Q: The target is the molybdopterin synthase sulfur carrier subunit from Pirellulaceae.

Target sequence: MSATVSMQILLFAGVRDAAGCDVVEVTVDPPATAAMLIDAVAAQVPAAAPLIGVSRLAVDGRYVAGDHIVEPGDAELALIPPVSGG

Starting binder: SDLSPEDEELFEQFALIFADEIREASRATGRSKAVVKRVFRKAFVILAKKGIYSFRKFRSVAQRLVRREL

Computed backbone of the complex, before any changes:
């Protein structure tokens, strides 16, 4: 019940700029979904929360849906704001 | 092609994600973004052949190759 997990999430583009760093560590109660991780980043960078809210999580270089469960320790996690639309 | 169709598509996504880094390397080297992107593609191919799809390692290998080749 009291166990939490910490995960590092790489930041890019406007989220990186708003955070002032290219990586953040977030702590969540397992099982960690992509949506939970995105919400945790928004909590740490509230000024960019709207941009974070429309961002996608990538796990080992591939986008995942919000309900995807992220296992601690193995995957590289990145939060990617909309960059492909032009 | 030295990449599967899936990996070609994934490289294009990596290149969009790292557009700022490609632009900065282009400015720093005086070479076009297209030339820099080809170097970034080399970095992706190296890692993909090892089954590695890491943004950190891709950035590191890509930046090293830019320094060496451009």
């Amino acid at each position: 019940m009291s166990a939490t997990v910490s995960m590092q999430i790489l930041l890019f583009a406007g989220v990186r700029d708003a955070a002032g760093c290219d990586v953040v560590e977030v702590t969540v109660d397992p099982p960690a979904t992509a949506a939970m991780l995105i919400d945790a980043v928004a909590a740490q960078v509230p000024a960019a929360a709207p941009l974070i809210g429309v961002s996608r999580l990538a796990v080992d270089g591939r986008y995942v849906a919000g309900d995807h469960i992220v296992e601690p320790g193995d995957a590289e996690l990145a939060l990617i704001p909309p960059v492909s639309g032009g | 092609s030295d990449l599967s169709p899936e990996d070609e598509e994934l490289f294009e996504q990596f290149a969009l994600i790292f557009a700022d880094e490609i632009r900065e390397a282009s400015r720093a080297t005086g070479r076009s973004k297209a030339v820099v992107k080809r170097v970034f593609r080399k970095a992706f191919v190296i890692l993909a052949k090892k089954g590695i799809y890491s943004f950190r390692k891709f950035r590191s290998v890509a930046q090293r190759l830019v320094r060496r080749e451009l």

A: All structures and binding effects here are computed rather than measured, so they may be mistaken.

Q: What do the binder mutations p.Leu16Arg and p.Glu21Tyr do in round 1?

A: Both sit in helix 1, where Leu16 rests against target Ser84 and Glu21 forms a salt bridge with target Arg16. The predicted effect is positive, making this the running best. Binder Arg16 only grazes target Val83, while Tyr21 lies against target Phe12 and Arg16, hydrogen-bonding to the latter. Binder Glu24 now supplies a salt bridge to that arginine, though contacts with target Ala58, Gly61 and Arg62 are lost. Tyrosine's combination of ring and hydroxyl may help, but neither mutation is tested alone.

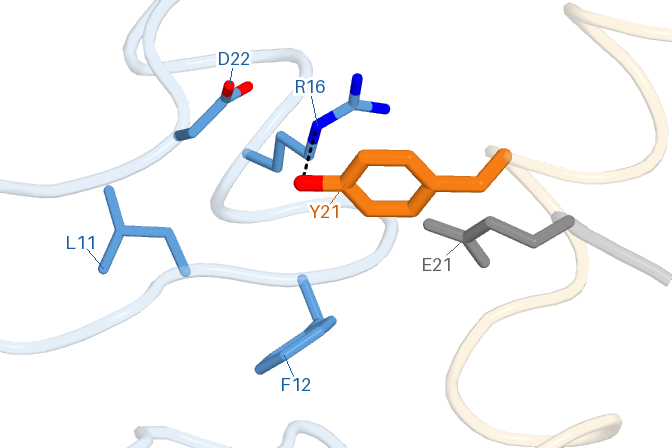
Mutation p.Glu21Tyr near target Phe12 and Arg16, with the old side chain gray, the new one orange and target residues blue. Throughout, dashed lines are the polar contacts of just the one model drawn; only those that persist from model to model count as bonds in the text.

Q: And p.Gln13Glu with p.Phe14Trp in round 2?

A: In helix 1, Gln13 brushes target Tyr63 and Phe14 has no lasting target contact. The modelled interaction gets stronger, so both mutations stay. Glu13 hydrogen-bonds to target Tyr63, plausibly because a carboxylate is a good acceptor for its hydroxyl. Trp14 finds no steady partner at this stage.

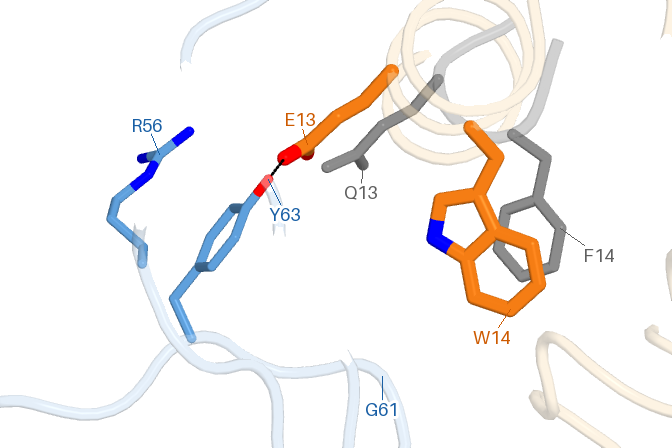
Mutations p.Gln13Glu and p.Phe14Trp near target Arg56, Gly61 and Tyr63.

Q: Round 3 combines p.Asp20Pro, p.Tyr21Leu and p.Arg56Phe. What happens?

A: Binder Asp20 lies near the similarly charged target Asp17, and Tyr21 contacts target Phe12 and Arg16. Binder Arg56, in helix 3, touches target Leu10 and Glu76, with a backbone hydrogen bond to the latter. This variant is predicted to bind much more weakly and is dropped. No reliable binding arrangement emerges, though proline might disrupt helix 1.

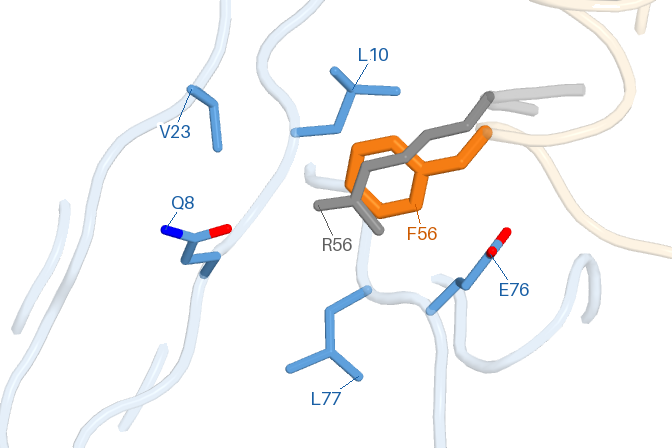
Mutation p.Arg56Phe near target Leu10 and Glu76.

Q: What about p.Asp20Val and p.Arg56His in round 4?

A: Again, binder Asp20 neighbours target Asp17, and binder Arg56 meets target Leu10 and Glu76. The predicted effect is strongly negative, so the running best stands. The new contacts are uncertain. Valine is a poor helix former, and histidine lacks arginine's reach and dependable charge; either could matter.

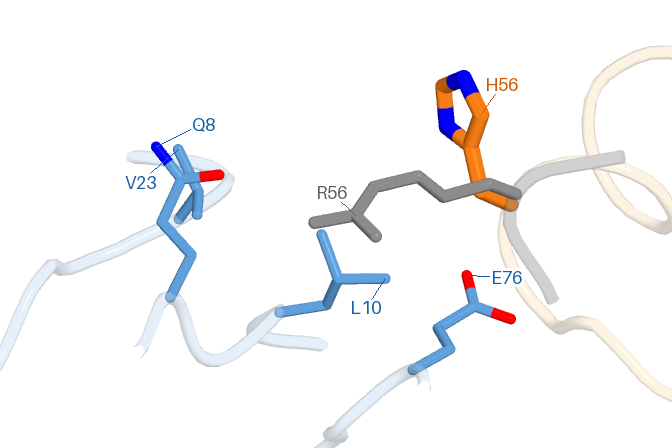
Mutation p.Arg56His near target Leu10 and Glu76.

Q: How do p.Arg16Thr and p.Phe55Met fare in round 5?

A: Binder Arg16 skims target Val83. Phe55, in helix 3, nestles among target Phe12, Gly61, Glu76, Ala78 and Ile80. The pair is predicted to impair binding greatly and is discarded. Thr16 settles against target Val83. Met55 keeps a backbone hydrogen bond to target Glu76, but its packing shrinks to target Phe12 and Ile80, suggesting that a flexible chain fills this largely nonpolar patch less well than a ring.

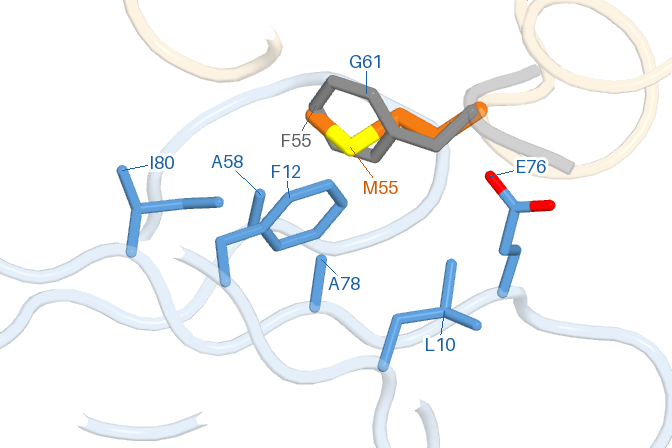
Mutation p.Phe55Met near target Phe12, Glu76, Ala78 and Ile80.

Q: Round 6 brings p.Arg16Leu, p.Tyr21Gln and p.Phe55Lys. With what result?

A: Beforehand, binder Arg16 grazes target Val83, Tyr21 meets target Phe12 and Arg16, and Phe55 fills the nonpolar patch. The modelled interaction gets far weaker, and nothing is kept. The binder cannot be placed with confidence, but burying lysine's charge in that patch would probably be costly.

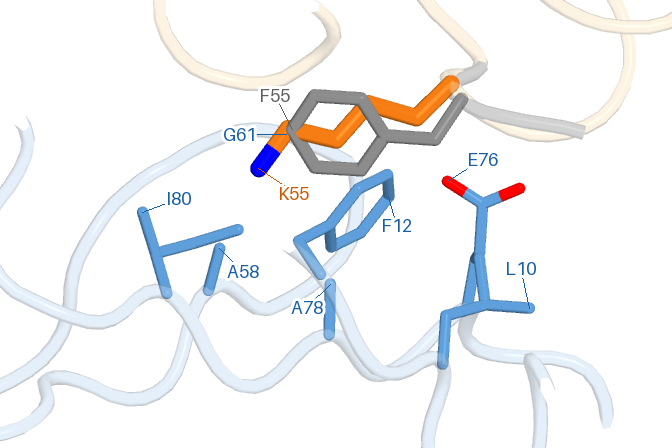
Mutation p.Phe55Lys, overlaid on the earlier pose, near target Phe12, Ala78 and Ile80.

Q: What follows from p.Glu13His and p.Phe55Trp in round 7?

A: Glu13 hydrogen-bonds to target Tyr63, and Phe55 occupies the patch around target Ala78. Much weaker binding is predicted, leaving the running best unchanged. With no trustworthy pose, the reasons are guesses: tryptophan may be too bulky, or histidine a poorer partner for the tyrosine.

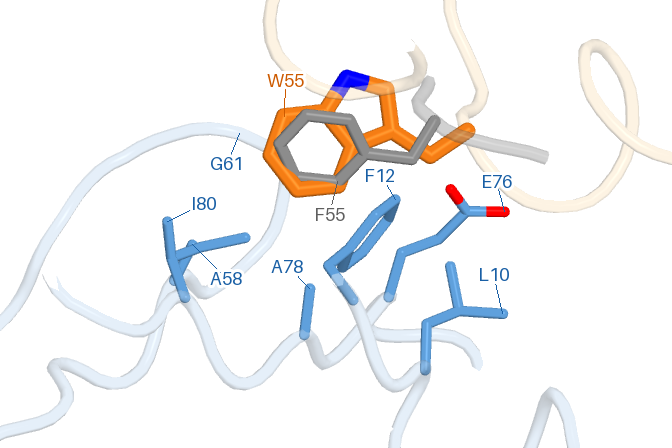
Mutation p.Phe55Trp near target Phe12, Ala78 and Ile80.

Q: And round 8, with p.Glu13Tyr and p.Tyr21Gln?

A: Glu13 pairs with target Tyr63, while Tyr21 lies against target Phe12 and Arg16. The predicted effect is sharply negative, and both are set aside. The complex is too uncertain to show contacts, but losing the carboxylate, the ring at position 21 or both could loosen helix 1's hold.

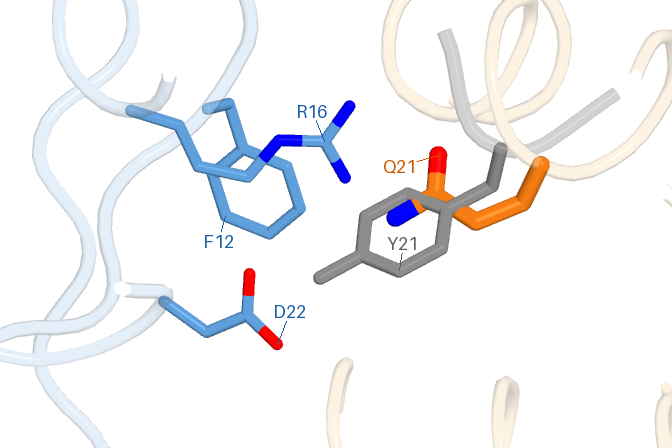
Mutation p.Tyr21Gln near target Phe12, Arg16 and Asp22.

Q: What do p.Ser54Thr and p.Phe55Leu do in round 9?

A: Ser54, in the loop before helix 3, hydrogen-bonds to target Glu76, beside the patch holding Phe55. These mutations are predicted to impair binding severely and are not retained. No dependable pose results. Leucine may lack the flat surface the patch favors, or threonine's extra methyl may crowd the loop.

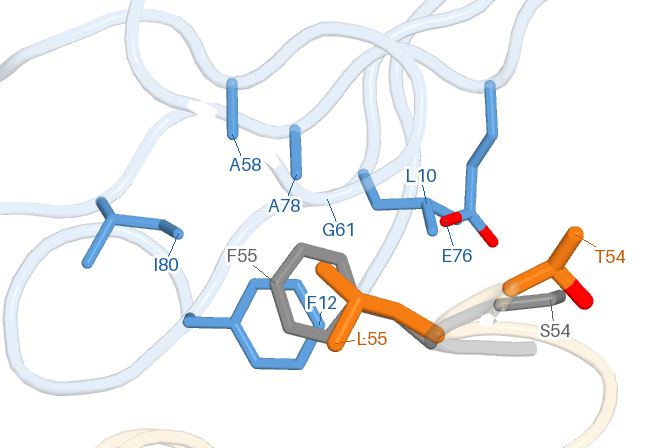
Mutations p.Ser54Thr and p.Phe55Leu near target Phe12, Glu76 and Ile80.

Q: Round 10 pairs p.Leu10Arg with p.Phe58Leu. How does that go?

A: Neither binder Leu10, in helix 1, nor Phe58, in helix 3, touches the target consistently. The variant is predicted to bind more tightly and becomes the running best. The new side chains also lack steady partners. Binder Asp20 gains packing against target Arg16, but the contacts do not clearly explain the result.

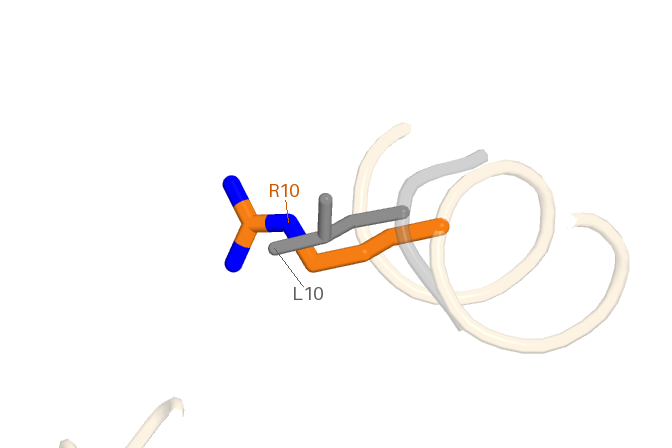
Mutation p.Leu10Arg, with no target residue near enough to draw.

Q: What about p.Asp20His and p.Ser54Gln in round 11?

A: Asp20, still near target Asp17, now hydrogen-bonds to the backbone of target Ala13 and forms a salt bridge with target Arg16. Ser54 bonds to target Glu76. The modelled interaction gets much weaker, so neither mutation stays. His20 contacts target Phe12 and Arg16, and Gln54 hydrogen-bonds to target Asp60 instead. Binder Tyr21 loses its hold on target Arg16, so the new contacts may displace more useful ones.

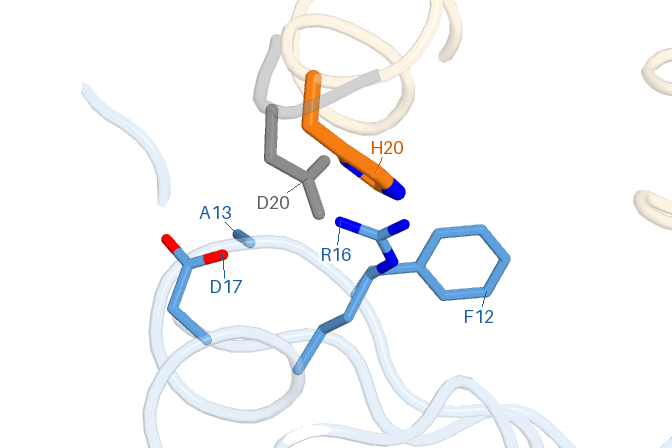
Mutation p.Asp20His near target Phe12, Ala13, Arg16 and Asp17.

Q: Round 12 tries p.Glu13Phe, p.Tyr21Thr and p.Arg56Val. What changes?

A: Glu13 engages target Tyr63, and Tyr21 target Phe12 and Arg16. Binder Arg56 touches target Leu10 and now has a salt bridge to target Glu76. A large negative effect is predicted, and the running best holds. The binder's placement is unresolved, though removing two charges and the tyrosine ring plausibly weakens several anchors at once.

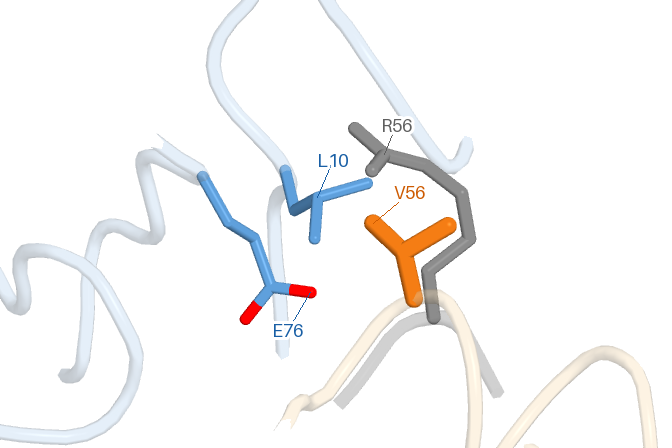
Mutation p.Arg56Val near target Leu10 and Glu76.

Q: And p.Phe18Tyr, p.Phe40Trp and p.Lys57Gly in round 13?

A: Phe18, in helix 1, leans on target Phe12. Phe40 in helix 2 and Lys57 in helix 3 have no persistent target contact. The trio is predicted to improve binding and is carried forward. Tyr18 keeps the aromatic contact, Trp40 and Gly57 add none, and binder Asp20 loses its hold on target Ala13 and its packing against target Arg16. These contacts leave the gain unexplained.

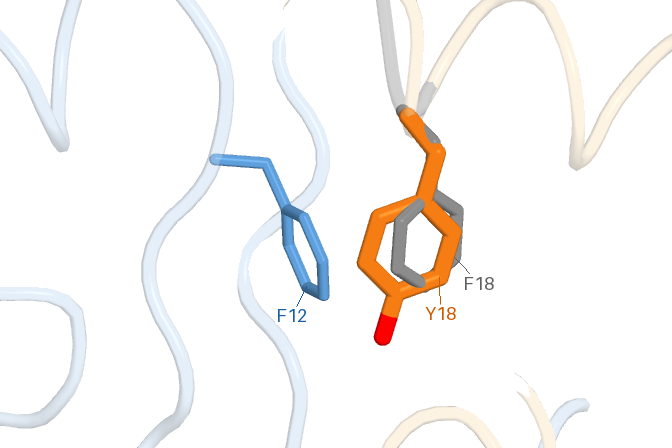
Mutation p.Phe18Tyr beside target Phe12.

Q: How does round 14 go, with p.Ile17Val and p.Glu24Ser?

A: In helix 1, Ile17 presses against target Phe12 and Ile80, and Glu24 forms a salt bridge with target Arg16. The variant is predicted to bind far more weakly and is dropped. Val17 touches target Tyr63 and Ile80 but misses Phe12. Ser24 has no steady partner, and Tyr21 lets go of target Arg16. Both the shorter side chain and the lost charge could contribute.

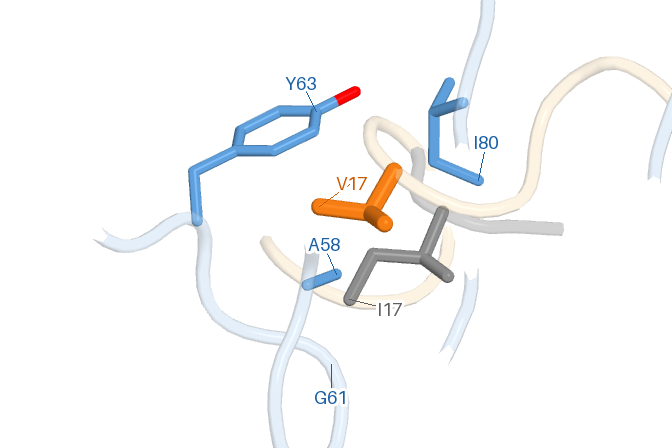
Mutation p.Ile17Val near target Tyr63 and Ile80, with the old binder overlaid on the new pose.

Q: What do p.Arg16Gln and p.Tyr18Gly do in round 15?

A: Binder Arg16 now rests on target Val83, and Tyr18 on target Phe12. The predicted effect is heavily negative, so neither is adopted. No convincing complex emerges, but glycine removes the ring and may destabilize helix 1.

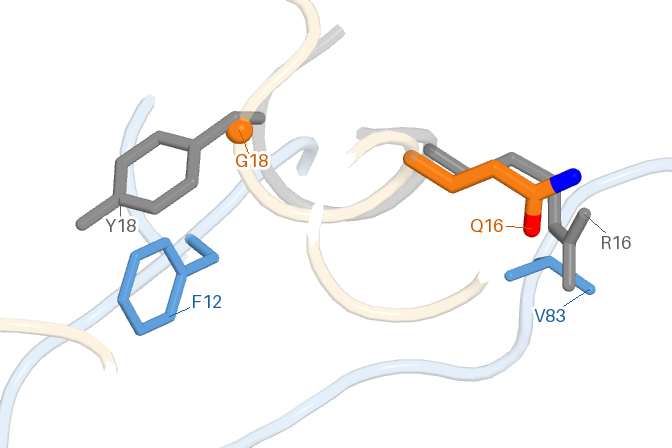
Mutations p.Arg16Gln and p.Tyr18Gly near target Phe12 and Val83.

Q: And p.Arg16Lys with p.Tyr18Leu in round 16?

A: Binder Arg16 and Tyr18 again start against target Val83 and Phe12, respectively. The modelled interaction gets weaker, and the running best remains. Lys16 and Leu18 keep those partners, so the contacts offer no clear cause. Leucine may match target Phe12 less well than a ring does.

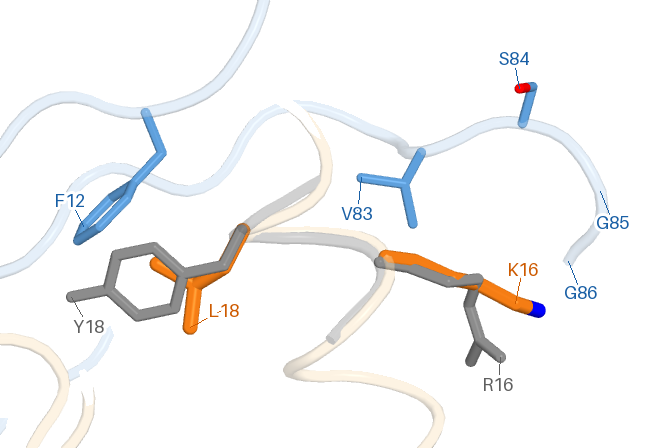
Mutations p.Arg16Lys and p.Tyr18Leu near target Phe12, Val83 and Ser84.

Q: Which design is best overall?

A: The one from round 13, which also carries the mutations of rounds 1, 2 and 10. It is predicted to bind much more tightly than the start, with a confidently modelled interface.

Its sequence: SDLSPEDEERFEEWARIYADYIREASRATGRSKAVVKRVWRKAFVILAKKGIYSFRGLRSVAQRLVRREL

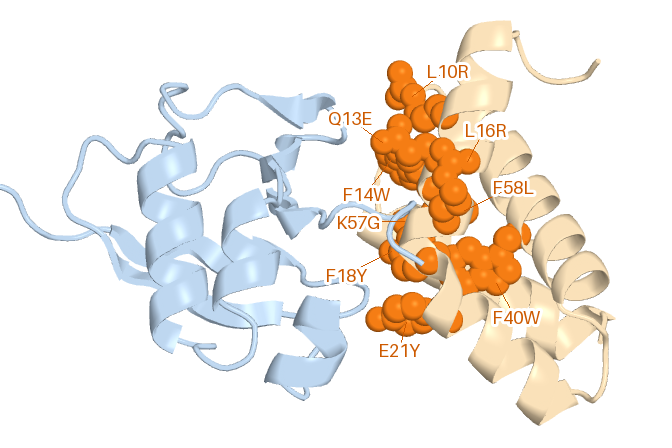
The final complex, with the target pale blue, the binder pale orange and side chains that differ from the start as orange spheres.

Q: What does this target want from a binder?

A: The predictions favor a nonpolar core around target Phe12 and Ile80, built from binder Phe55, Ile17 and an aromatic ring at position 18. Around it, they favor polar partners: binder Glu13 for target Tyr63, binder Tyr21 and Glu24 for target Arg16, and binder Ser54 and Arg56 for target Glu76. In the final model, binder Trp14 and Arg16 also touch target Gly61 and Val83, respectively, and binder Arg59 forms a salt bridge with target Asp22.

The predictions disfavor replacing Phe55, even with other hydrophobic residues, removing the rings at positions 18 and 21, or giving up those polar partners. Variants replacing binder Asp20 also fare poorly, despite the like charge nearby. Since every round changes several residues together, each single-position preference remains an inference.